Nanobody substitutions against a MarR family regulator

The surface this nanobody covers is a mostly helical patch on a MarR family transcriptional regulator from Pseudonocardiaceae. Alanines, leucines and a tyrosine give it a largely nonpolar character, with several acidic side chains among them. Every structure and outcome described here is computed, and none has been tested in the laboratory.

Target sequence: MRLPHRSPLEALYEIVTTTTRGAEPALDALGLTMPTVYVLWAIDPDEPPPTMKAISERIDSTKSNLTFTTERLVELGYLTRTEDPSNRRFRVLALTPEGREAREAALAALDAACPLRKLGRKQLDQLFALLDHTLDD

Starting nanobody: EVQLVESGGGLVQPGGSLRLSCVGSGRTLSGSFHGWYRQAPGQEPEFLARIGISDSTYYADSVKGRFTISRDLAKSTVYLQMDYLKPEDTAVYYCNAFNPKTQENAWGQGTQVTVSS

In silico complex, binder last:
């Protein structure tokens, strides 16, 4: 798909849609949709399990949308919801071993489908620096 | 390359049972997610069941409680036990294997299941 105006904004939308479409066979095999992938992506497996609030903030999701996607991930066997040991009023989201594998595979599928893989490492570093600058607060 | 072959389909009366097999060849199926899907003529494909690398199972609501996915990795085989079959279960059934480390995504050619008096 090519939008009628060739701007950075249109290129970003075309890259995202191409990436998502190319990853669909792998995501379908895992039972994932992009909303559930965003939740998995927002969980850093090397950090303590985050709270629902932390994930909601990372992906800018409403409470009801996050509850629904989290429930789907629990049903799939990719997450568990448990009480925060330091505050029993809060729930934390922990990846299961299968959730870790599904997360890695989903992210690898998106990376493989992304047109940005055509760029060399130096070009990708330059692009990231520009994009990161625009996202700084 | 992984090739998958489904078998065990056939004609069965309503309320009956069938066990489908999906045999993998070329490579081991260990470390893969496995799924069963079906498609009736003129319909979109429907997901039925998935078994993960740690044997977690997930079922579509339409078959939960009637269908059971399992596997025997030594035989490179995934099974779908189908009980209490209904005419609505008539379709071609496909198995899938997805290796999350290699991204290999393999499908069988399908086996026909017909539920009719």

Residues are numbered sequentially along each chain, without an antibody numbering scheme. In the starting model, the binder's Phe33 in CDR1 and Phe98 in CDR3 meet around target Leu30, while CDR2 reaches target Glu98 and Glu101. Each mutant is compared with the baseline, the best design up to that point.

Pro100 to Ala, in CDR3, is predicted to be advantageous and becomes the baseline. The proline grazes target Glu101 and Ala105, and alanine keeps only the light touch on Ala105. Elsewhere, binder Asp55 gains a backbone hydrogen bond to target Glu98, while binder Lys101 loses its salt bridge to target Glu101. Removing the rigid proline may let the loops settle differently.

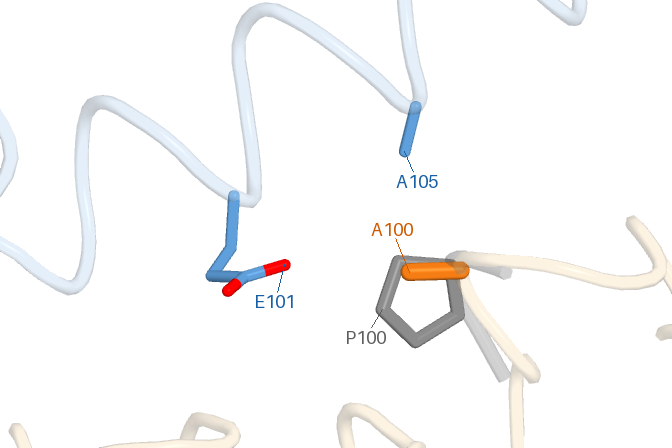
Pro100 to Ala, with the old side chain gray, the new one orange, and target Glu101 and Ala105 blue. Dashes in these pictures mark polar contacts in a single prediction; the text goes by what most predictions agree on, which may be fewer bonds.

Phe33 to Tyr, in CDR1, comes out behind in the prediction. The phenylalanine nestles among target Leu30, Tyr78, Glu98, Glu101 and Ala102. Tyrosine adds hydrogen bonds to Glu98 and the Ala102 backbone but leaves Glu101, and binder Gln103 slips off target Ala108. The new bonds may not repay the cost of burying a hydroxyl.

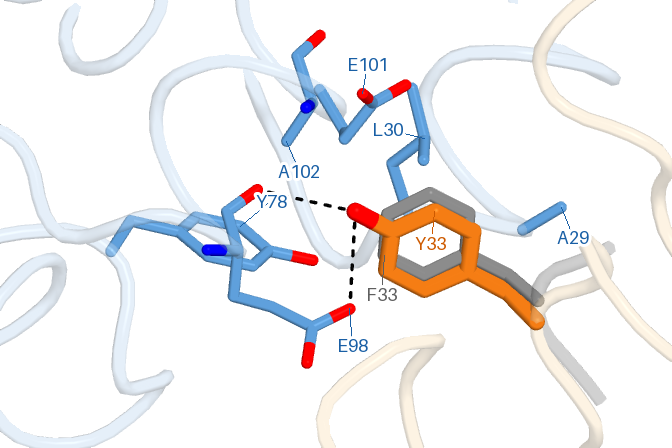
Phe33 to Tyr among target Leu30, Tyr78, Glu98 and Ala102.

With Gln103 to Tyr, in CDR3, the modelled interface deteriorates sharply. Glutamine hydrogen-bonds to the backbone of target Ala105 and Ala109 and rests against Ala108 and Ala109. Tyrosine lies on Ala105 and Ala108 without those bonds, and binder Phe33 loses target Glu101. This alanine-rich helix apparently rewards a polar group that can reach its backbone.

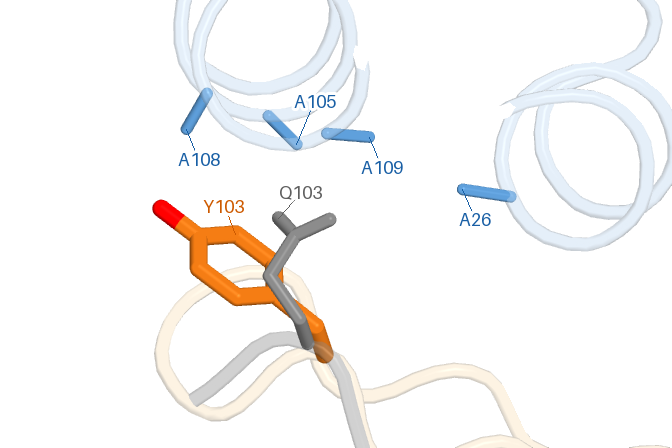
Gln103 to Tyr beside target Ala105, Ala108 and Ala109.

Phe98 to Leu, also in CDR3, is predicted to diminish binding greatly. Both side chains touch target Ala26, Ala29 and Leu30, so the contacts alone do not explain the drop. A flat ring may cover these small residues more closely than a branched chain can.

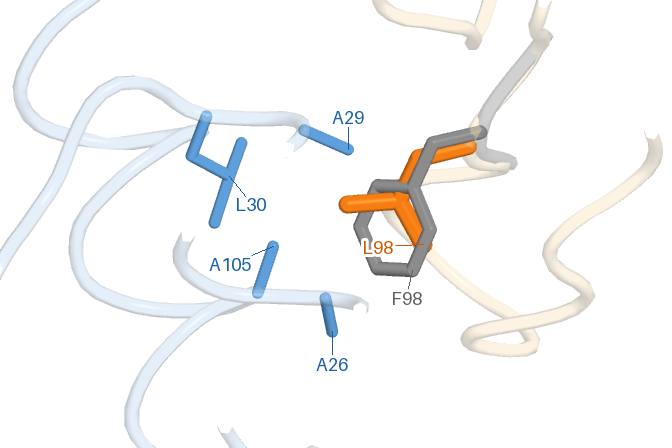
Phe98 to Leu against target Ala26, Ala29 and Leu30.

Ala100 to Ile makes the modelled interaction weaker. Where alanine only brushes target Ala105, isoleucine presses against both Ala105 and Glu101. However, binder Phe33 loses target Glu101 and Ala102, and binder Asp55 loses its bond to target Glu98. With alanine ahead of both proline and isoleucine, a small residue seems to leave its neighbours better placed.

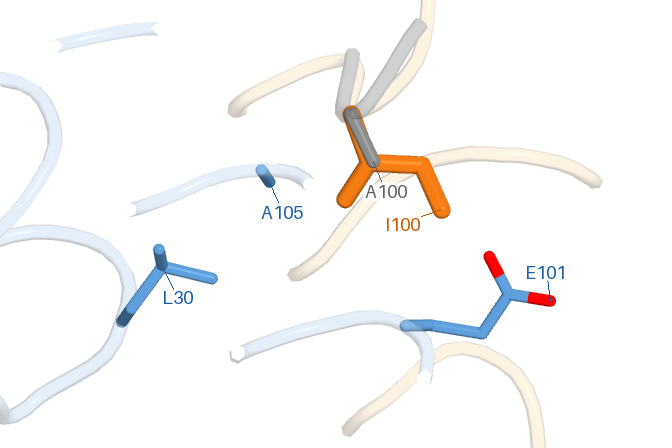
Ala100 to Ile near target Leu30, Glu101 and Ala105.

Asn105 to Trp, in CDR3, is predicted to be severely damaging. The asparagine sits at the very edge of contact with target Pro25, Ala26 and Ala29, and the mutant cannot be placed reliably on the target. A light contact need not mean spare room, and the indole is probably too large.

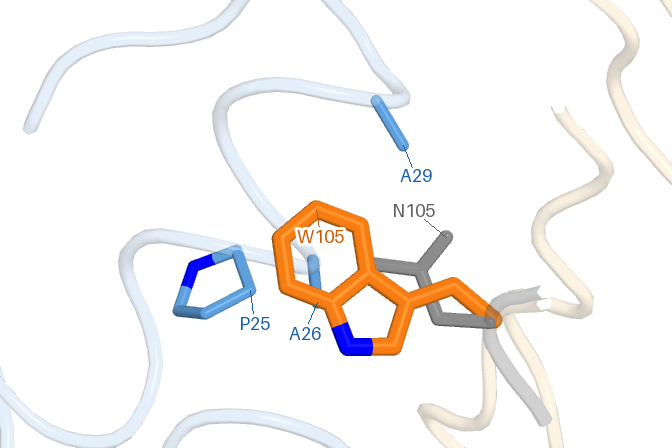
Asn105 to Trp, laid onto the earlier design's pose, with target Pro25, Ala26 and Ala29.

Ser56 to Tyr, in CDR2, falls behind the baseline in the prediction. Serine holds target Glu98 through both its backbone and its hydroxyl. Tyrosine keeps the backbone bond, reaches target Leu76 and Gly77, and bonds to the Glu75 backbone, while binder Lys101 regains its salt bridge. Yet Glu98 loses the hydroxyl bond and its contact with binder Phe33, which appears to outweigh those gains.

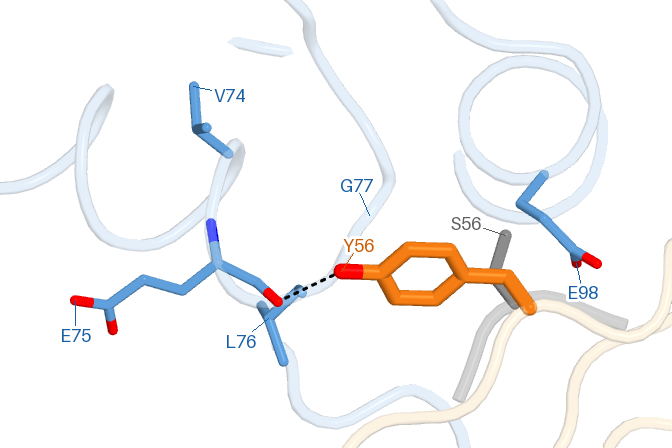
Ser56 to Tyr with target Glu75, Leu76, Gly77 and Glu98.

Phe98 to Gly makes the modelled interaction far weaker. Nothing replaces the ring over target Ala26, Ala29 and Leu30, and no dependable binding arrangement emerges. As with leucine, lost nonpolar coverage is a likely cause, and glycine may also loosen CDR3.

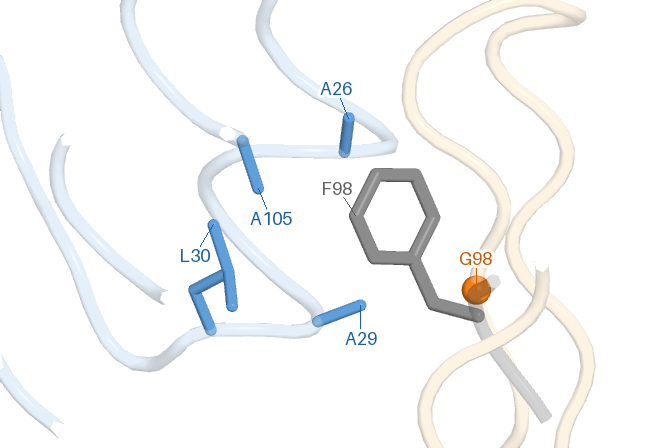
Phe98 to Gly beside target Ala26, Ala29 and Leu30.

Ser54 to His, in CDR2, is predicted to boost binding, and it joins Ala100 in the baseline. Histidine retains the serine's contact and backbone hydrogen bond with target Glu98 and also leans against Pro97. Laying a ring against that proline plausibly supplies the gain, even though binder Gln103 loses touch with target Ala108.

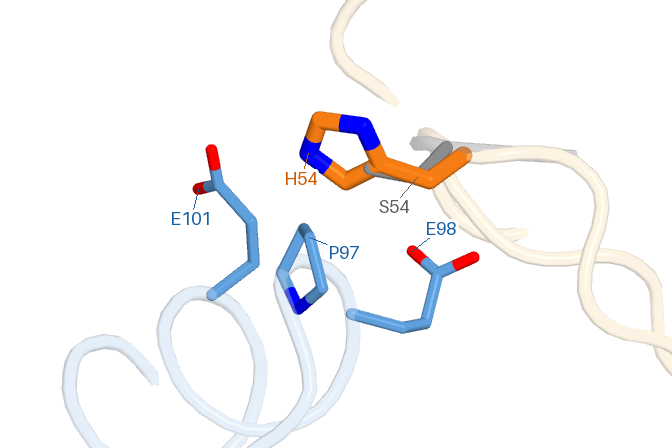
Ser54 to His with target Pro97, Glu98 and Glu101.

Phe98 to Trp comes out far behind in the prediction. Tryptophan keeps target Ala26, Ala29 and Leu30 and adds Ala105. However, binder Ser56 loses its side-chain bond to target Glu98, and binder Gln103 its bond to the target Ala105 backbone. The larger ring may shift the whole nanobody. Since smaller residues also fare badly, the site seems closely matched to phenylalanine.

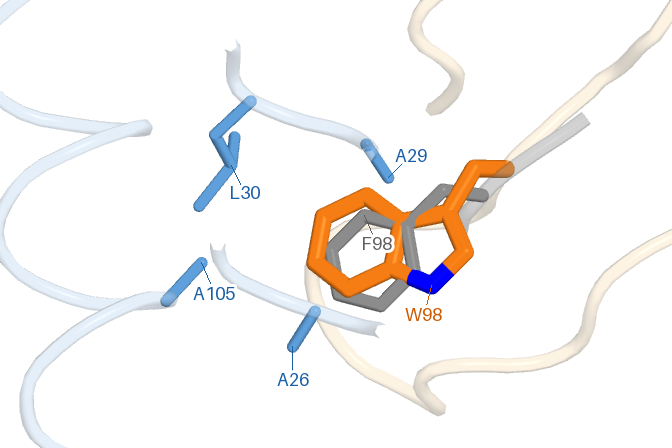
Phe98 to Trp against target Ala26, Ala29, Leu30 and Ala105.

Gly52 to Asp, in CDR2, is predicted to be highly damaging. Glycine lies just within reach of target Glu98, and with aspartate the position of the nanobody becomes uncertain. A carboxylate here would probably crowd the loop and repel the glutamate that CDR2 gathers around.

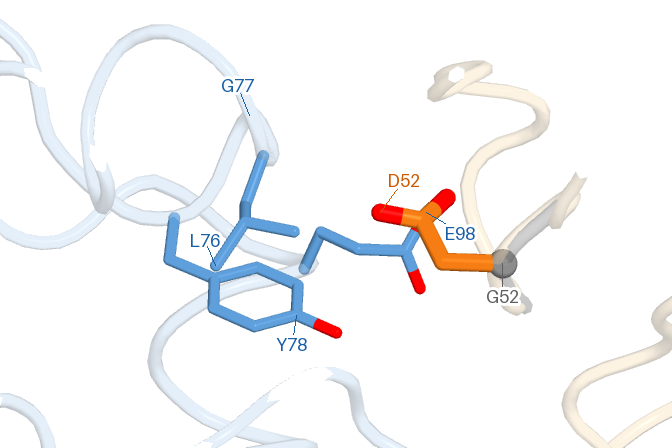
Gly52 to Asp, laid onto the earlier design's pose, with target Leu76, Tyr78 and Glu98.

With Arg50 to Asn, at the start of CDR2, the modelled interface deteriorates. Arginine hydrogen-bonds to the backbone of target Asp28 and Ala29 and lies along Ala29 and Leu30. Asparagine keeps only the bond to Ala29, presumably because it is too short to span the same stretch.

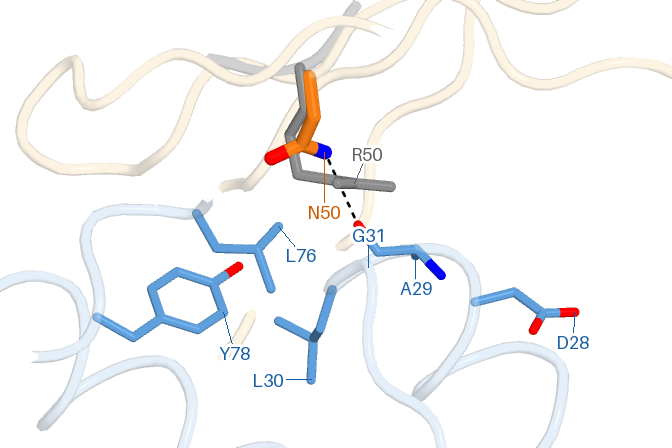
Arg50 to Asn near target Asp28, Ala29 and Leu30.

Phe33 to Leu is predicted to diminish binding steeply. The ring spans target Leu30, Tyr78 and the helix bearing Glu98, Glu101 and Ala102, whereas the leucine mutant yields no trustworthy complex. Hydrophobic character alone seems insufficient without the ring's size and shape.

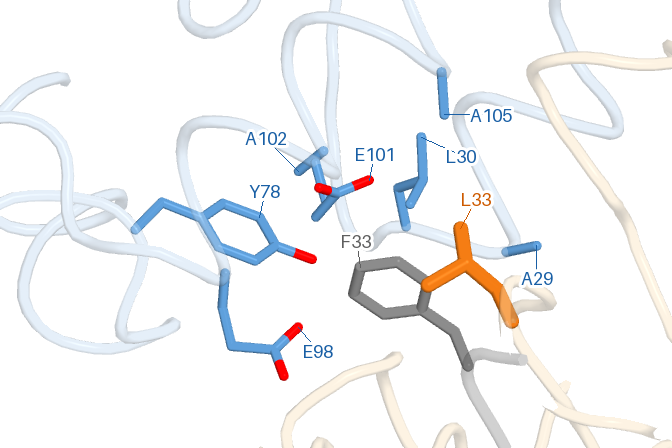
Phe33 to Leu among target Leu30, Tyr78, Glu98 and Ala102.

Tyr58 to Phe, in CDR2, is predicted to be tolerated, coming out about level, and the baseline keeps tyrosine. Both rings rest on target Glu75 and Leu76. The hydrogen bond to target Arg72 gives way to simple contact, which suggests that the hydroxyl contributes little.

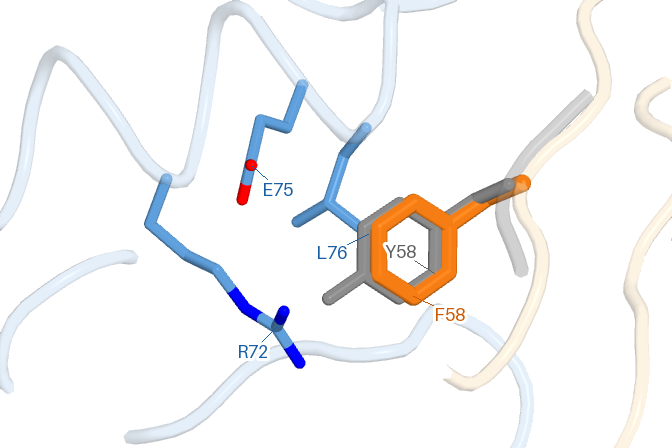
Tyr58 to Phe with target Arg72, Glu75 and Leu76.

Phe33 to Pro leaves the modelled interaction much weaker. Without the ring between target Leu30, Tyr78 and the Glu98 helix, the nanobody again finds no convincing placement. Proline is unlikely to fill that space and may also distort the CDR1 backbone.

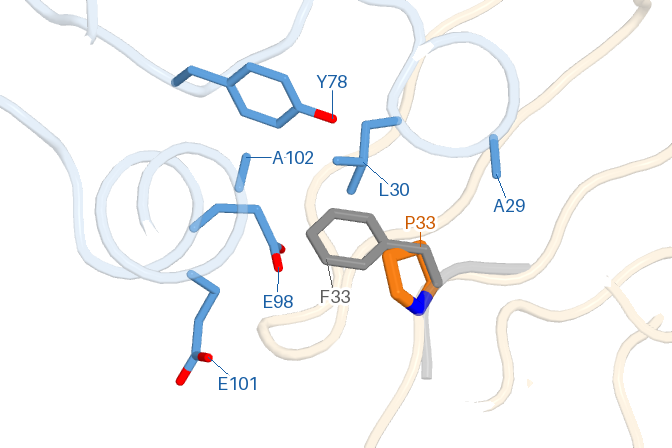
Phe33 to Pro, laid onto the earlier design's pose, with target Leu30, Tyr78 and Glu98.

Ile53 to Arg, in CDR2, comes out far behind in the prediction. The backbone bond to target Glu98 survives, and isoleucine's close contact with target Glu101 becomes a salt bridge. The contacts do not account for so large a loss, though a flexible, charged side chain may be a poor substitute for compact nonpolar packing.

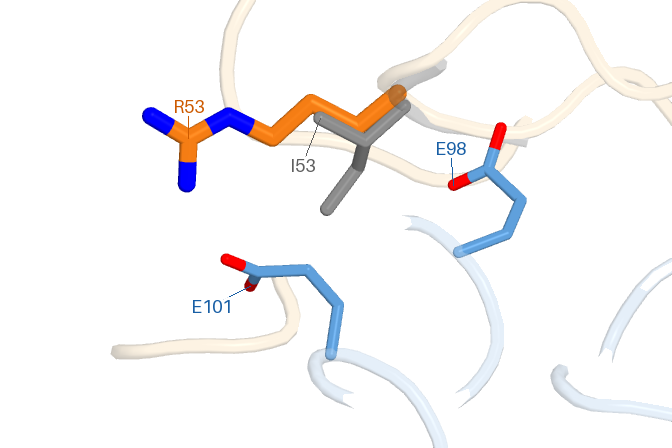
Ile53 to Arg beside target Glu98 and Glu101.

His54 to Phe is predicted to be very damaging. Histidine sits against target Pro97 and Glu98, but the phenylalanine mutant has no reliable modelled position. Serine and histidine both support the complex, so this spot beside a glutamate may need polarity, with a ring helping only if it is polar too.

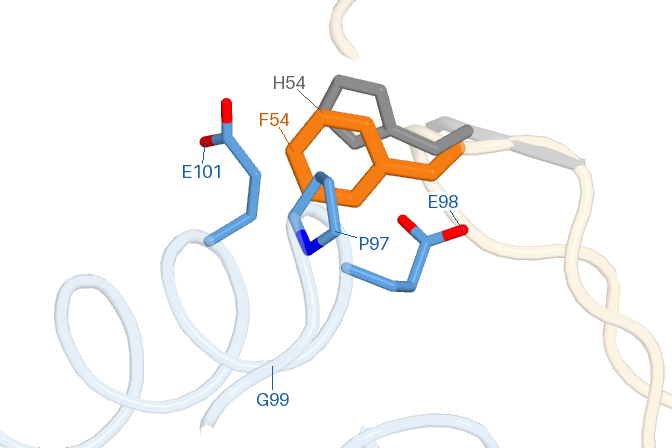
His54 to Phe, laid onto the earlier design's pose, with target Pro97 and Glu98.

With Tyr58 to Trp, the modelled interaction gets weaker. Tryptophan keeps target Leu76 but loses Arg72 and Glu75, although binder Gln103 regains target Ala108. Tyrosine and phenylalanine perform alike, so a single six-membered ring appears to fit this helix better than an indole does.

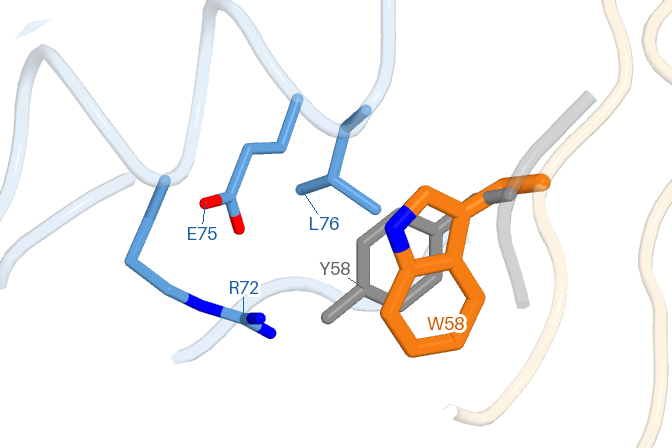
Tyr58 to Trp with target Arg72, Glu75 and Leu76.

The best design overall carries Pro100 to Ala and Ser54 to His. It comes out ahead of the starting nanobody in the prediction, and its interface is modelled with confidence.

Final nanobody: EVQLVESGGGLVQPGGSLRLSCVGSGRTLSGSFHGWYRQAPGQEPEFLARIGIHDSTYYADSVKGRFTISRDLAKSTVYLQMDYLKPEDTAVYYCNAFNAKTQENAWGQGTQVTVSS

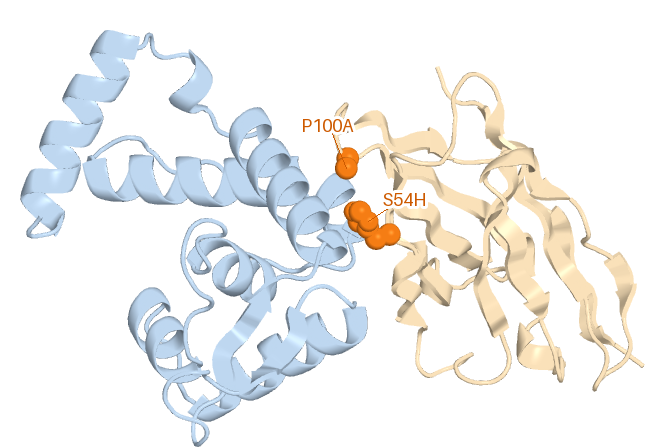
The whole final complex, with the target pale blue, the binder pale orange, and the binder's His54 and Ala100 side chains as orange spheres.

The predictions favor a binder with phenylalanine at both 33 and 98, covering target Leu30 and the alanines nearby. Every replacement tried at either position, larger or smaller, falls behind. They also favor a CDR2 that cradles target Glu98 with the backbone of residues 53 to 56, using glycine at 52, nonpolar isoleucine at 53, histidine's polar ring at 54 and serine's short hydroxyl at 56.

Around that core, the preferred binder has Arg50 and Gln103 reaching the target backbone, tyrosine or phenylalanine at 58, and a small residue at 100. The changes to avoid are added bulk at binder positions 56, 58, 100, 103 and 105, an acid at 52, arginine at 53 and a purely nonpolar ring at 54. In these models, a new hydrogen bond or salt bridge tends not to pay when it displaces existing packing or the grip on target Glu98.